Student: The target is a DUF3168 domain-containing protein from Rhodobacterales: MSYATSAALQMAIYDALQSDSAVSSVLSGHIYDALPSGSLPAIYALIGTEEARDRSDKTHSATLYLVTIRVISESAGFVGAKQAAGAICDAILGSNMVMTRGAISGCWFDRAYARSLKSGGREVSLRFRFHVDDRAITTV

The starting nanobody, numbered sequentially along its chain, is: QVQLVESGGGLVQAGGSLRLSCAASGFTFRNYVMYWYRQAPGKEREWVAAIMVGSGRAEYADSVKGRFTISRDNAKNTVYLQMNSLKPEDTAVYYCYVPYGKKYWGQGTQVTVSA

A model of the two together, with the target as the first chain:
């Protein structure tokens, strides 16, 4: 099992979302792996929590990543958060993401939930599954 | 309109150093990951380095780790690539890149490393 493709996957997801016109239209580029200093925008997405599970066989290194993307909206009604979440799904599931290391061999929607925040805003949490192949493992 | 303008390329002997700059405009620079790519003659464009939003955490291609350093100055809307211990294999056009609704590339700056 290897975590070596994790940063490459995160960079590929970021590039796919920021290069997508529908996502850009709704989020205005507010896509982060860590919140910036200063005031927060009215709507933004966080690429953050991930879980990695080994899927290697005798000849190939592979990892299943479960990646969570959270859409946070402070003032937009329920529609704004849903529009951003829908655009994110389309961008991730519909694009050919190229990784700097490894290759995505499978990508699918896992689950979503939506909740009201104590601040009065909305959160839509999206989880995707990525099957990532790395290079062939030298067999002995 | 988004503009990316690279500078600082040139001819240098192996073992030498260069610092590339990319001046960015037309978007909120500090909110975006900035990238360097390069393309050698007859080869596909390849990723070199990226610098993340916020603290400036950096990622590098294996071929340049320990020799190249990416940095950014958010007050000047500029990303840098400090290239040390240059090798002839580093000869390429170096491009600044940002994903901002679509993929934006600079014009490139030539780096030539002689033996």
């Amino acid at each position: 099992m290897s975590y070596a493709t994790s940063a490459a996957l995160q960079m590929a997801i970021y590039d796919a979302l920021q290069s997508d016109s529908a996502v850009s239209s709704v989020l205005s580029g507010h896509i982060y792996d860590a919140l910036p200093s200063g005031s927060l925008p009215a709507i933004y997405a966080l690429i953050g929590t991930e879980e990695a599970r080994d899927r290697s066989d005798k000849t190939h290194s592979a990892t299943l990543y479960l990646v969570t993307i959270r859409v946070i909206s402070e003032s937009a009604g329920f529609v704004g958060a849903k529009q951003a979440a829908g655009a994110i799904c389309d961008a991730i599931l519909g694009s050919n993401m190229v990784m700097t290391r490894g290759a995505i061999s499978g990508c699918w929607f896992d689950r979503a939930y939506a909740r009201s925040l104590k601040s009065g805003g909305r959160e839509v949490s999206l989880r995707f599954r990525f099957h990532v192949d790395d290079r062939a493992i030298t067999t002995v | 309109q988004v503009q990316l303008v690279e500078s600082g390329g040139g001819l240098v002997q192996a073992g030498g150093s260069l610092r590339l700059s990319c001046a960015a405009s037309g978007f909120t620079f500090r909110n975006y990951v900035m990238y360097w790519y390069r393309q050698a003659p007859g080869k596909e464009r390849e990723w070199v380095a990226a610098i993340m939003v916020g603290s400036g955490r950096a990622e590098y291609a294996d071929s340049v780790k320990g020799r190249f350093t990416i940095s950014r100055d958010n007050a000047k809307n500029t990303v840098y690539l400090q290239m040390n211990s240059l090798k002839p294999e580093d000869t390429a056009v170096y491009y600044c890149y940002v994903p901002y609704g679509k993929k934006y590339w600079g014009q490139g700056t030539q780096v030539t490393v002689s033996a």

Where is the site?

Tutor: It spans the target's helical residues from Ala7 to Ser19, loop residues from Gly29 to Pro36, and Thr100 and Arg101. Every structure and outcome here is computed, not measured.

Student: What does N31S/K103D do to binding?

Tutor: It severely impairs predicted binding, leaving no reliable pose. CDR1's Asn31 only grazes the target, but CDR3's Lys103 forms a salt bridge with target Asp15. Aspartate could repel that partner, though neither replacement is tested alone in this step.

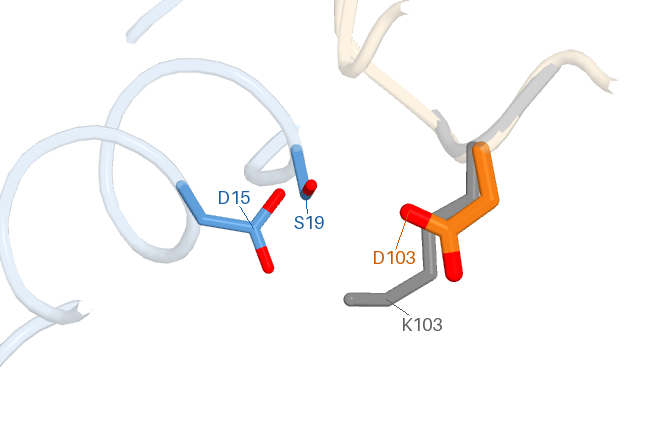
K103D overlaid on the earlier pose near target Asp15 and Ser19, with the old side chain gray, the new orange and target residues blue. Each close-up shows one of several predicted models, with close polar atoms joined by dashes; the text goes by what most predictions agree on, which may be fewer bonds.

Student: Does Y35F improve recognition?

Tutor: Yes, predicted recognition improves, and this becomes the best design so far. CDR1's Tyr35 only brushes target Met11, Tyr14 and Asp15, whereas phenylalanine rests against Tyr14. Losing the hydroxyl may let the ring settle closer.

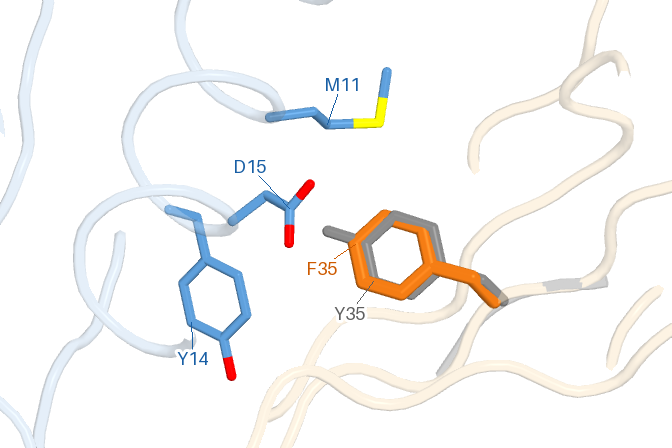
Y35F beside target Met11, Tyr14 and Asp15.

Student: What happens to affinity with Y97N/G101N?

Tutor: Predicted affinity falls sharply, with no dependable pose. In CDR3, Tyr97 hydrogen-bonds to target Asp15, and Gly101 makes backbone bonds to target Gln18 and Ser21. Either replacement could disrupt this arrangement.

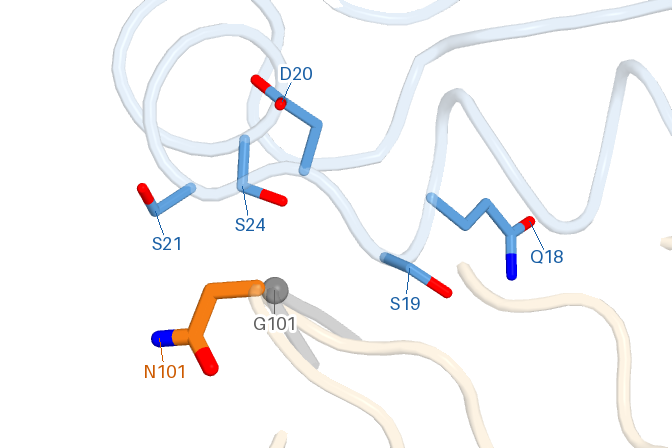
G101N near target Gln18, Ser19 and Ser21.

Student: Is complex formation favoured by G54W?

Tutor: It is predicted to be about unaffected, so Gly54 stays. The CDR2 glycine has no steady contact. Tryptophan reaches target Tyr14 and Tyr32, but binder Trp47 loses target Met11, perhaps offsetting the gain.

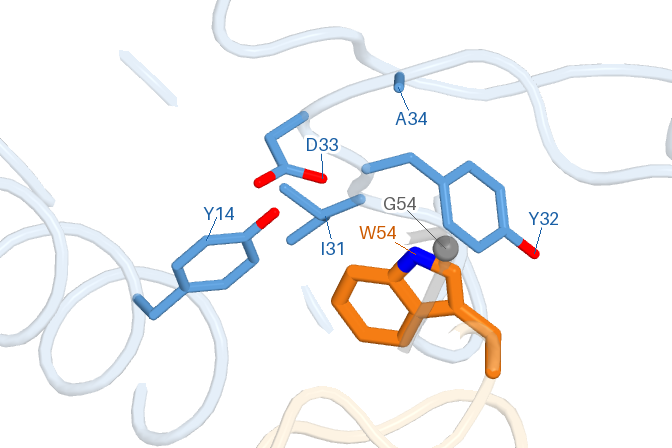
G54W near target Tyr14 and Tyr32, with the old binder overlaid on the new pose.

Student: Would V53A/G54W give me a better binder?

Tutor: Yes, a better predicted binder, and both carry forward. Trp54 now hydrogen-bonds to the target's Gly29 backbone and lies against its His30, Tyr32 and Pro36. Neither Val53 nor Ala53 makes steady contact, yet alanine is the only difference from the previous step, so it may let tryptophan seat differently.

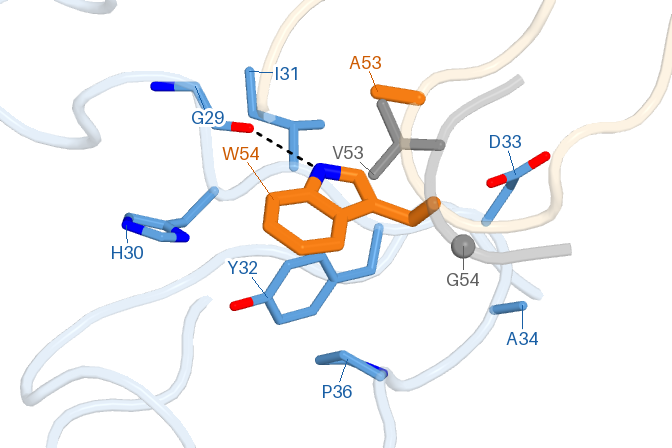
V53A/G54W beside target Gly29, His30, Tyr32 and Pro36.

Student: How does P99K affect binding?

Tutor: Predicted binding suffers badly, and no credible pose remains. CDR3's Pro99 nestles against target Asp15, Gln18 and Ser19. In this setting, its rigid ring may maintain the loop's fit.

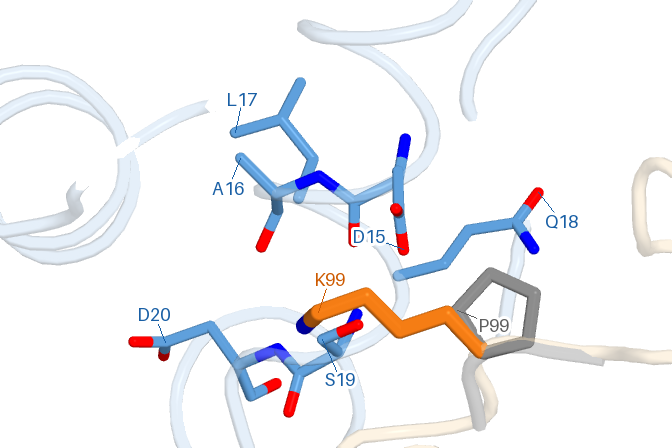
P99K overlaid on the earlier pose near target Asp15, Gln18 and Ser19.

Student: Does W54S improve recognition?

Tutor: No, predicted recognition is far worse. Serine only skims target Tyr32, Asp33 and Ala34, giving up tryptophan's packing and Gly29 bond. It seems too small to cover this loop.

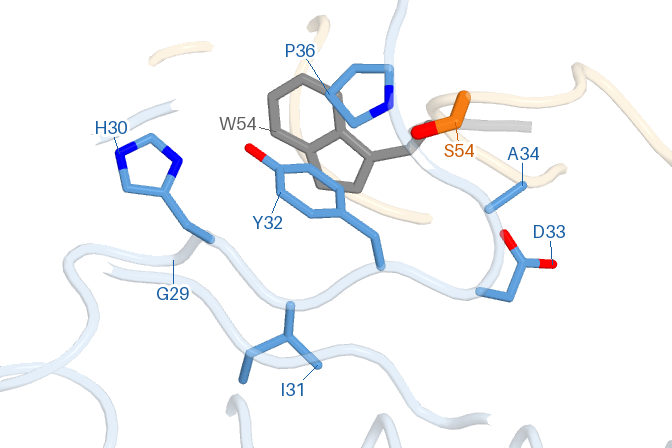
W54S near target Gly29, Tyr32 and Pro36.

Student: What happens to affinity with S55N?

Tutor: Computed affinity drops steeply. CDR2's Ser55 bonds to target Asp33 through both backbone and side chain, while asparagine merely brushes target Ala34. That pairing probably needs serine's short reach.

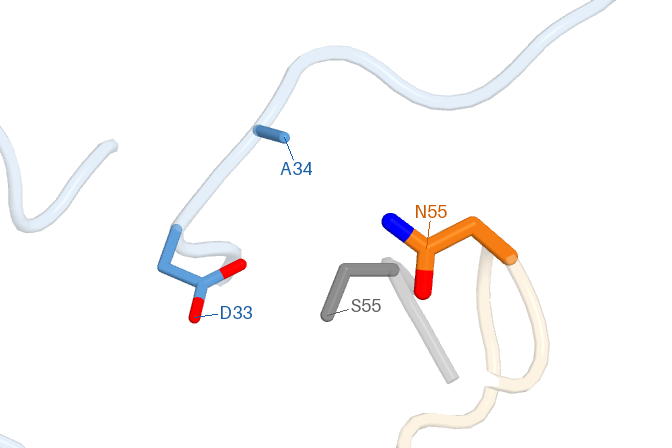
S55N beside target Asp33 and Ala34.

Student: Is complex formation favoured by Y32S?

Tutor: It is disfavoured in the prediction. The binder's CDR1 Tyr32 lies against target Gln18, Ser28 and Gly29, bonding to the Gly29 backbone. Serine loses these contacts, probably for want of the ring's bulk.

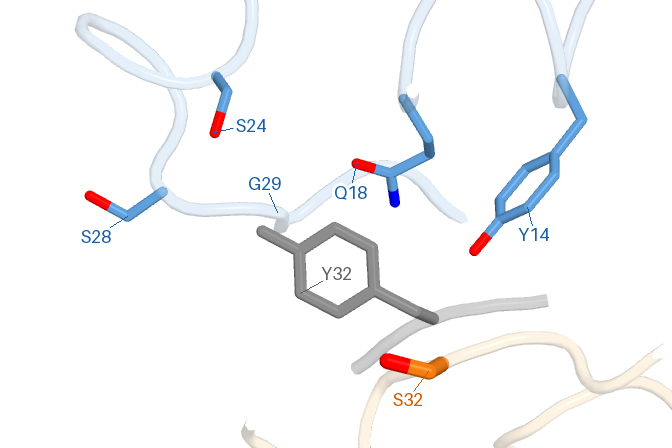
Y32S near target Gln18, Ser28 and Gly29.

Student: Would Y32T/W54L/Y100Q/K102R give me a better binder?

Tutor: No, a far worse predicted binder. Thr32 only grazes target Tyr14, and Leu54 reaches target Ala34 and Pro36 without the Gly29 bond. In CDR3, position 100 stays marginal and Arg102 loses the backbone bond to target Ser19. Losing two interface rings plausibly hurts, but the effects cannot be separated.

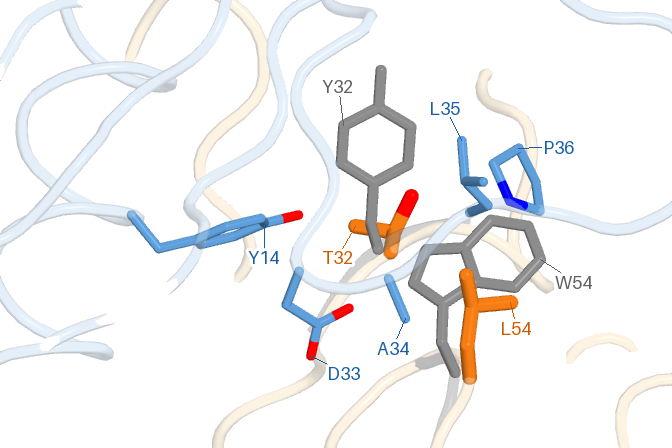
W54L and Y32T near target Tyr14, Ala34 and Pro36, with the old binder overlaid on the new pose.

Student: What does W54N/P99R/Y100K/K102R do to binding?

Tutor: It greatly weakens predicted binding, with no trustworthy pose. It removes Trp54 from the target's loop and Pro99 from its helix, and other replacements of each already fare badly alone.

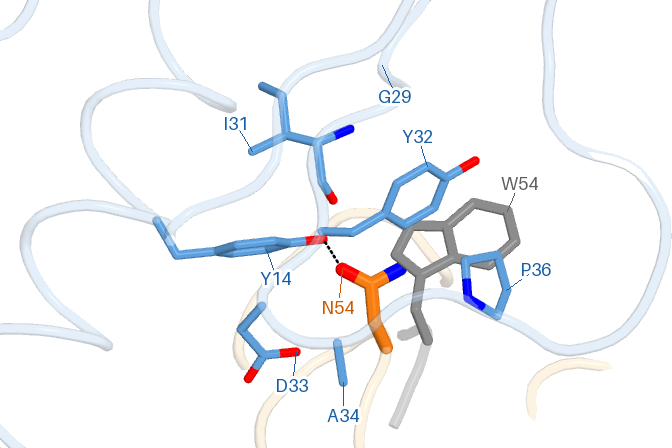
W54N near target Gly29, Tyr32 and Pro36.

Student: Does V33I/F35Y/P99K/G101N improve recognition?

Tutor: Yes, predicted recognition improves, and all four join the best design so far. The pose shifts. CDR1's Ile33 covers target Met11 and Tyr14, where valine meets Tyr14 and Gln18. Tyr35 trades phenylalanine's contact with target Met11 for a hydrogen bond to Asp15. Lys99 lies against target Asp15 and bonds to Ser19, while Asn101 gives up glycine's backbone bond to Gln18.

No single replacement earns the credit. P99K fares badly alone and this step reverses Y35F, so their value evidently depends on neighbours and pose.

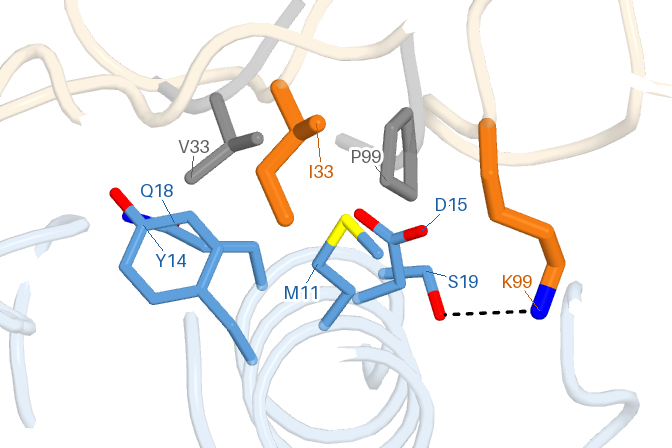
P99K and V33I beside target Met11, Tyr14, Asp15 and Ser19.

Student: What happens to affinity with S55K?

Tutor: Predicted affinity falls. Lysine bonds to the target's Leu35 backbone but loses both of serine's bonds to Asp33. Binder Arg57 gains a salt bridge to Asp33, apparently without compensating.

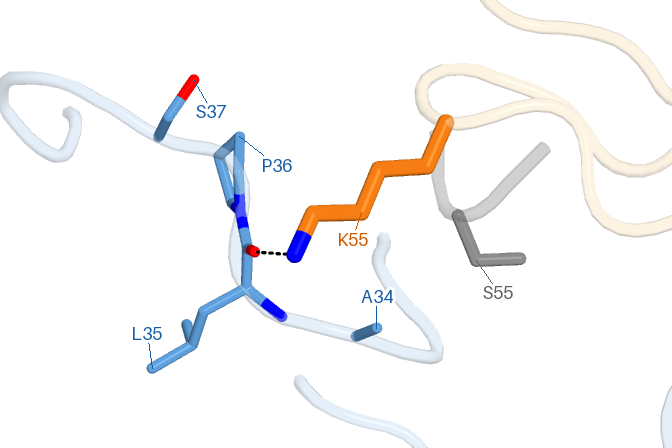
S55K near target Leu35 and Pro36, with the old binder overlaid on the new pose.

Student: Is complex formation favoured by Y32F?

Tutor: The prediction is essentially unchanged, so the binder keeps Tyr32. Phenylalanine loses the hydrogen bond to the target's Gln18 backbone but still leans on that residue, suggesting the ring matters more than the hydroxyl.

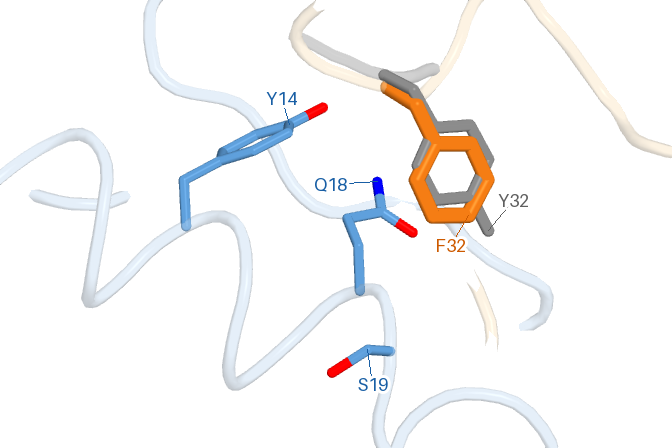
Y32F beside target Tyr14, Gln18 and Ser19.

Student: Would N31S give me a better binder?

Tutor: No, an equivalent one is predicted, and Asn31 stays. Both residues bond to target Tyr14 and Gln18 through their own backbone, which probably explains the tolerance.

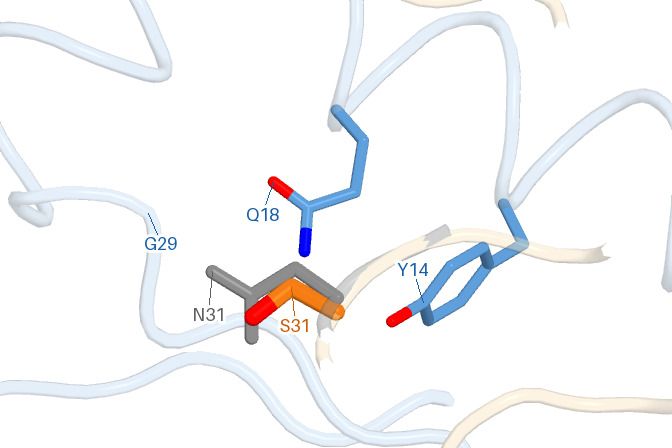
N31S near target Tyr14, Gln18 and Gly29.

Student: How does I33P/S55Y affect binding?

Tutor: Predicted binding deteriorates greatly, with no reliable pose. Proline could distort CDR1 where Ile33 covers target Met11 and Tyr14, and tyrosine is unlikely to reproduce Ser55's bonds to target Asp33. Either could be responsible.

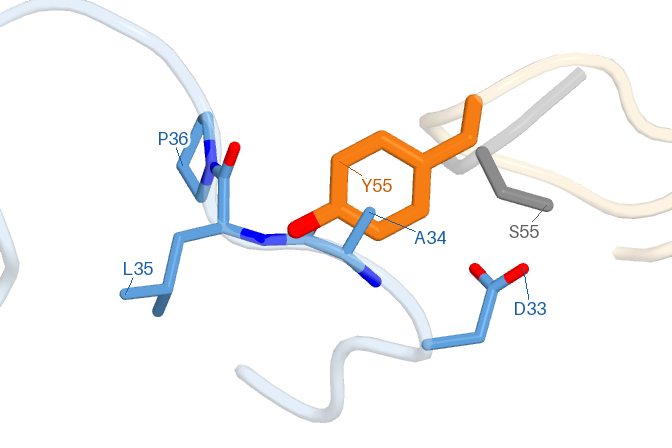
S55Y overlaid on the earlier pose near target Asp33 and Pro36.

Student: Does N31L/I33L/Y35F/Y100R improve recognition?

Tutor: No, predicted recognition is much worse, and no convincing pose emerges. Phe35 cannot keep tyrosine's bond to target Asp15, and the leucines may disturb CDR1's fit around target Tyr14. Tyr100 has little contact to lose, but the cause is unresolved.

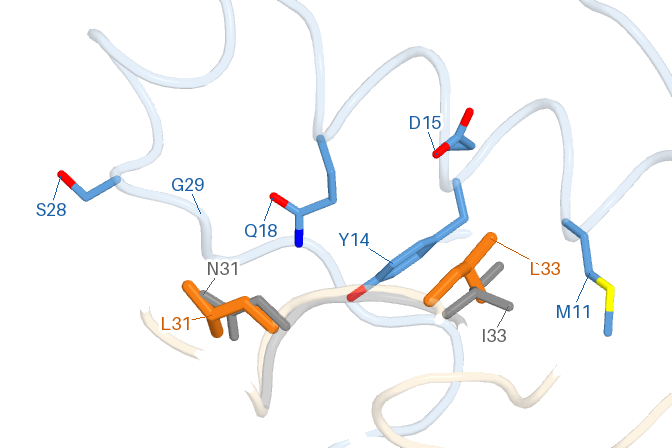
N31L and I33L near target Met11, Tyr14 and Gln18.

Student: What happens to affinity with A53F?

Tutor: Expected affinity falls sharply. Ala53 now sits against target Tyr14, whereas phenylalanine finds no steady contact, and binder Met52 and Trp54 lose contacts with target Asp33. The bulk probably displaces CDR2.

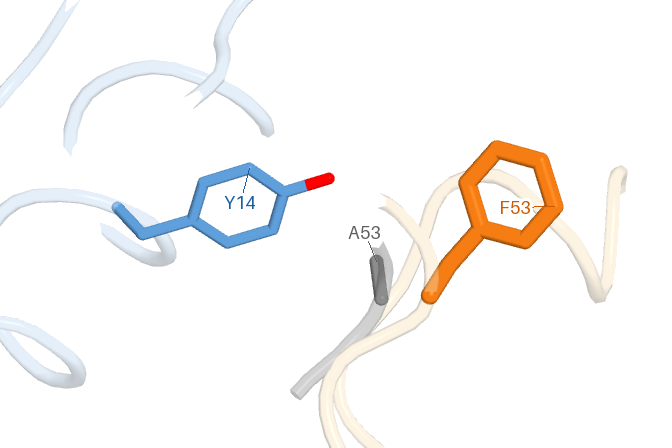
A53F beside target Tyr14.

Student: Which design is best overall?

Tutor: The one carrying V33I/V53A/G54W/P99K/G101N, with Tyr35 restored. Its modelled interface is confident, and it is predicted to bind far better than the start: QVQLVESGGGLVQAGGSLRLSCAASGFTFRNYIMYWYRQAPGKEREWVAAIMAWSGRAEYADSVKGRFTISRDNAKNTVYLQMNSLKPEDTAVYYCYVKYNKKYWGQGTQVTVSA

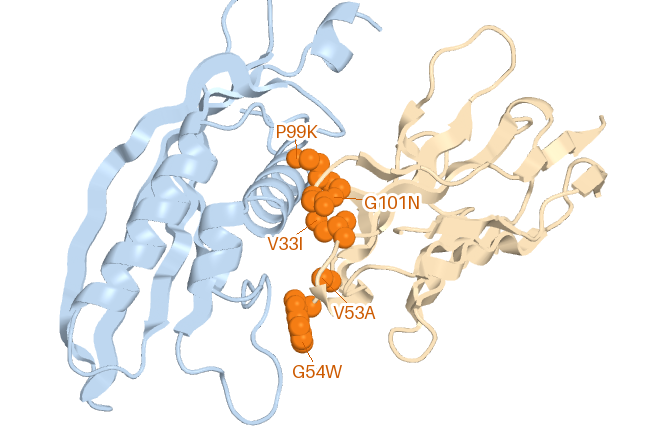
The final complex, with the target pale blue, the binder pale orange and side chains differing from the start as orange spheres.

Student: What does this target want from a binder?

Tutor: The predictions favour nonpolar cover for target Met11 and Tyr14, supplied by binder Ile33, Ala50, Met52 and Ala53. Against the target's loop, they favour a small residue at 53, tryptophan at 54 for target Tyr32 and Pro36, and serine at 55 for target Asp33. Target Gln18 suits an aromatic ring at binder position 32, while position 31 accepts asparagine or serine. Binder Tyr35 and Lys99 meet target Asp15 and Ser19 with polar groups, but are supported only alongside Ile33 and Asn101.

The predictions argue against bulk at 53, small side chains at 32 or in place of Trp54, longer ones at 55, and introducing Lys99 on its own.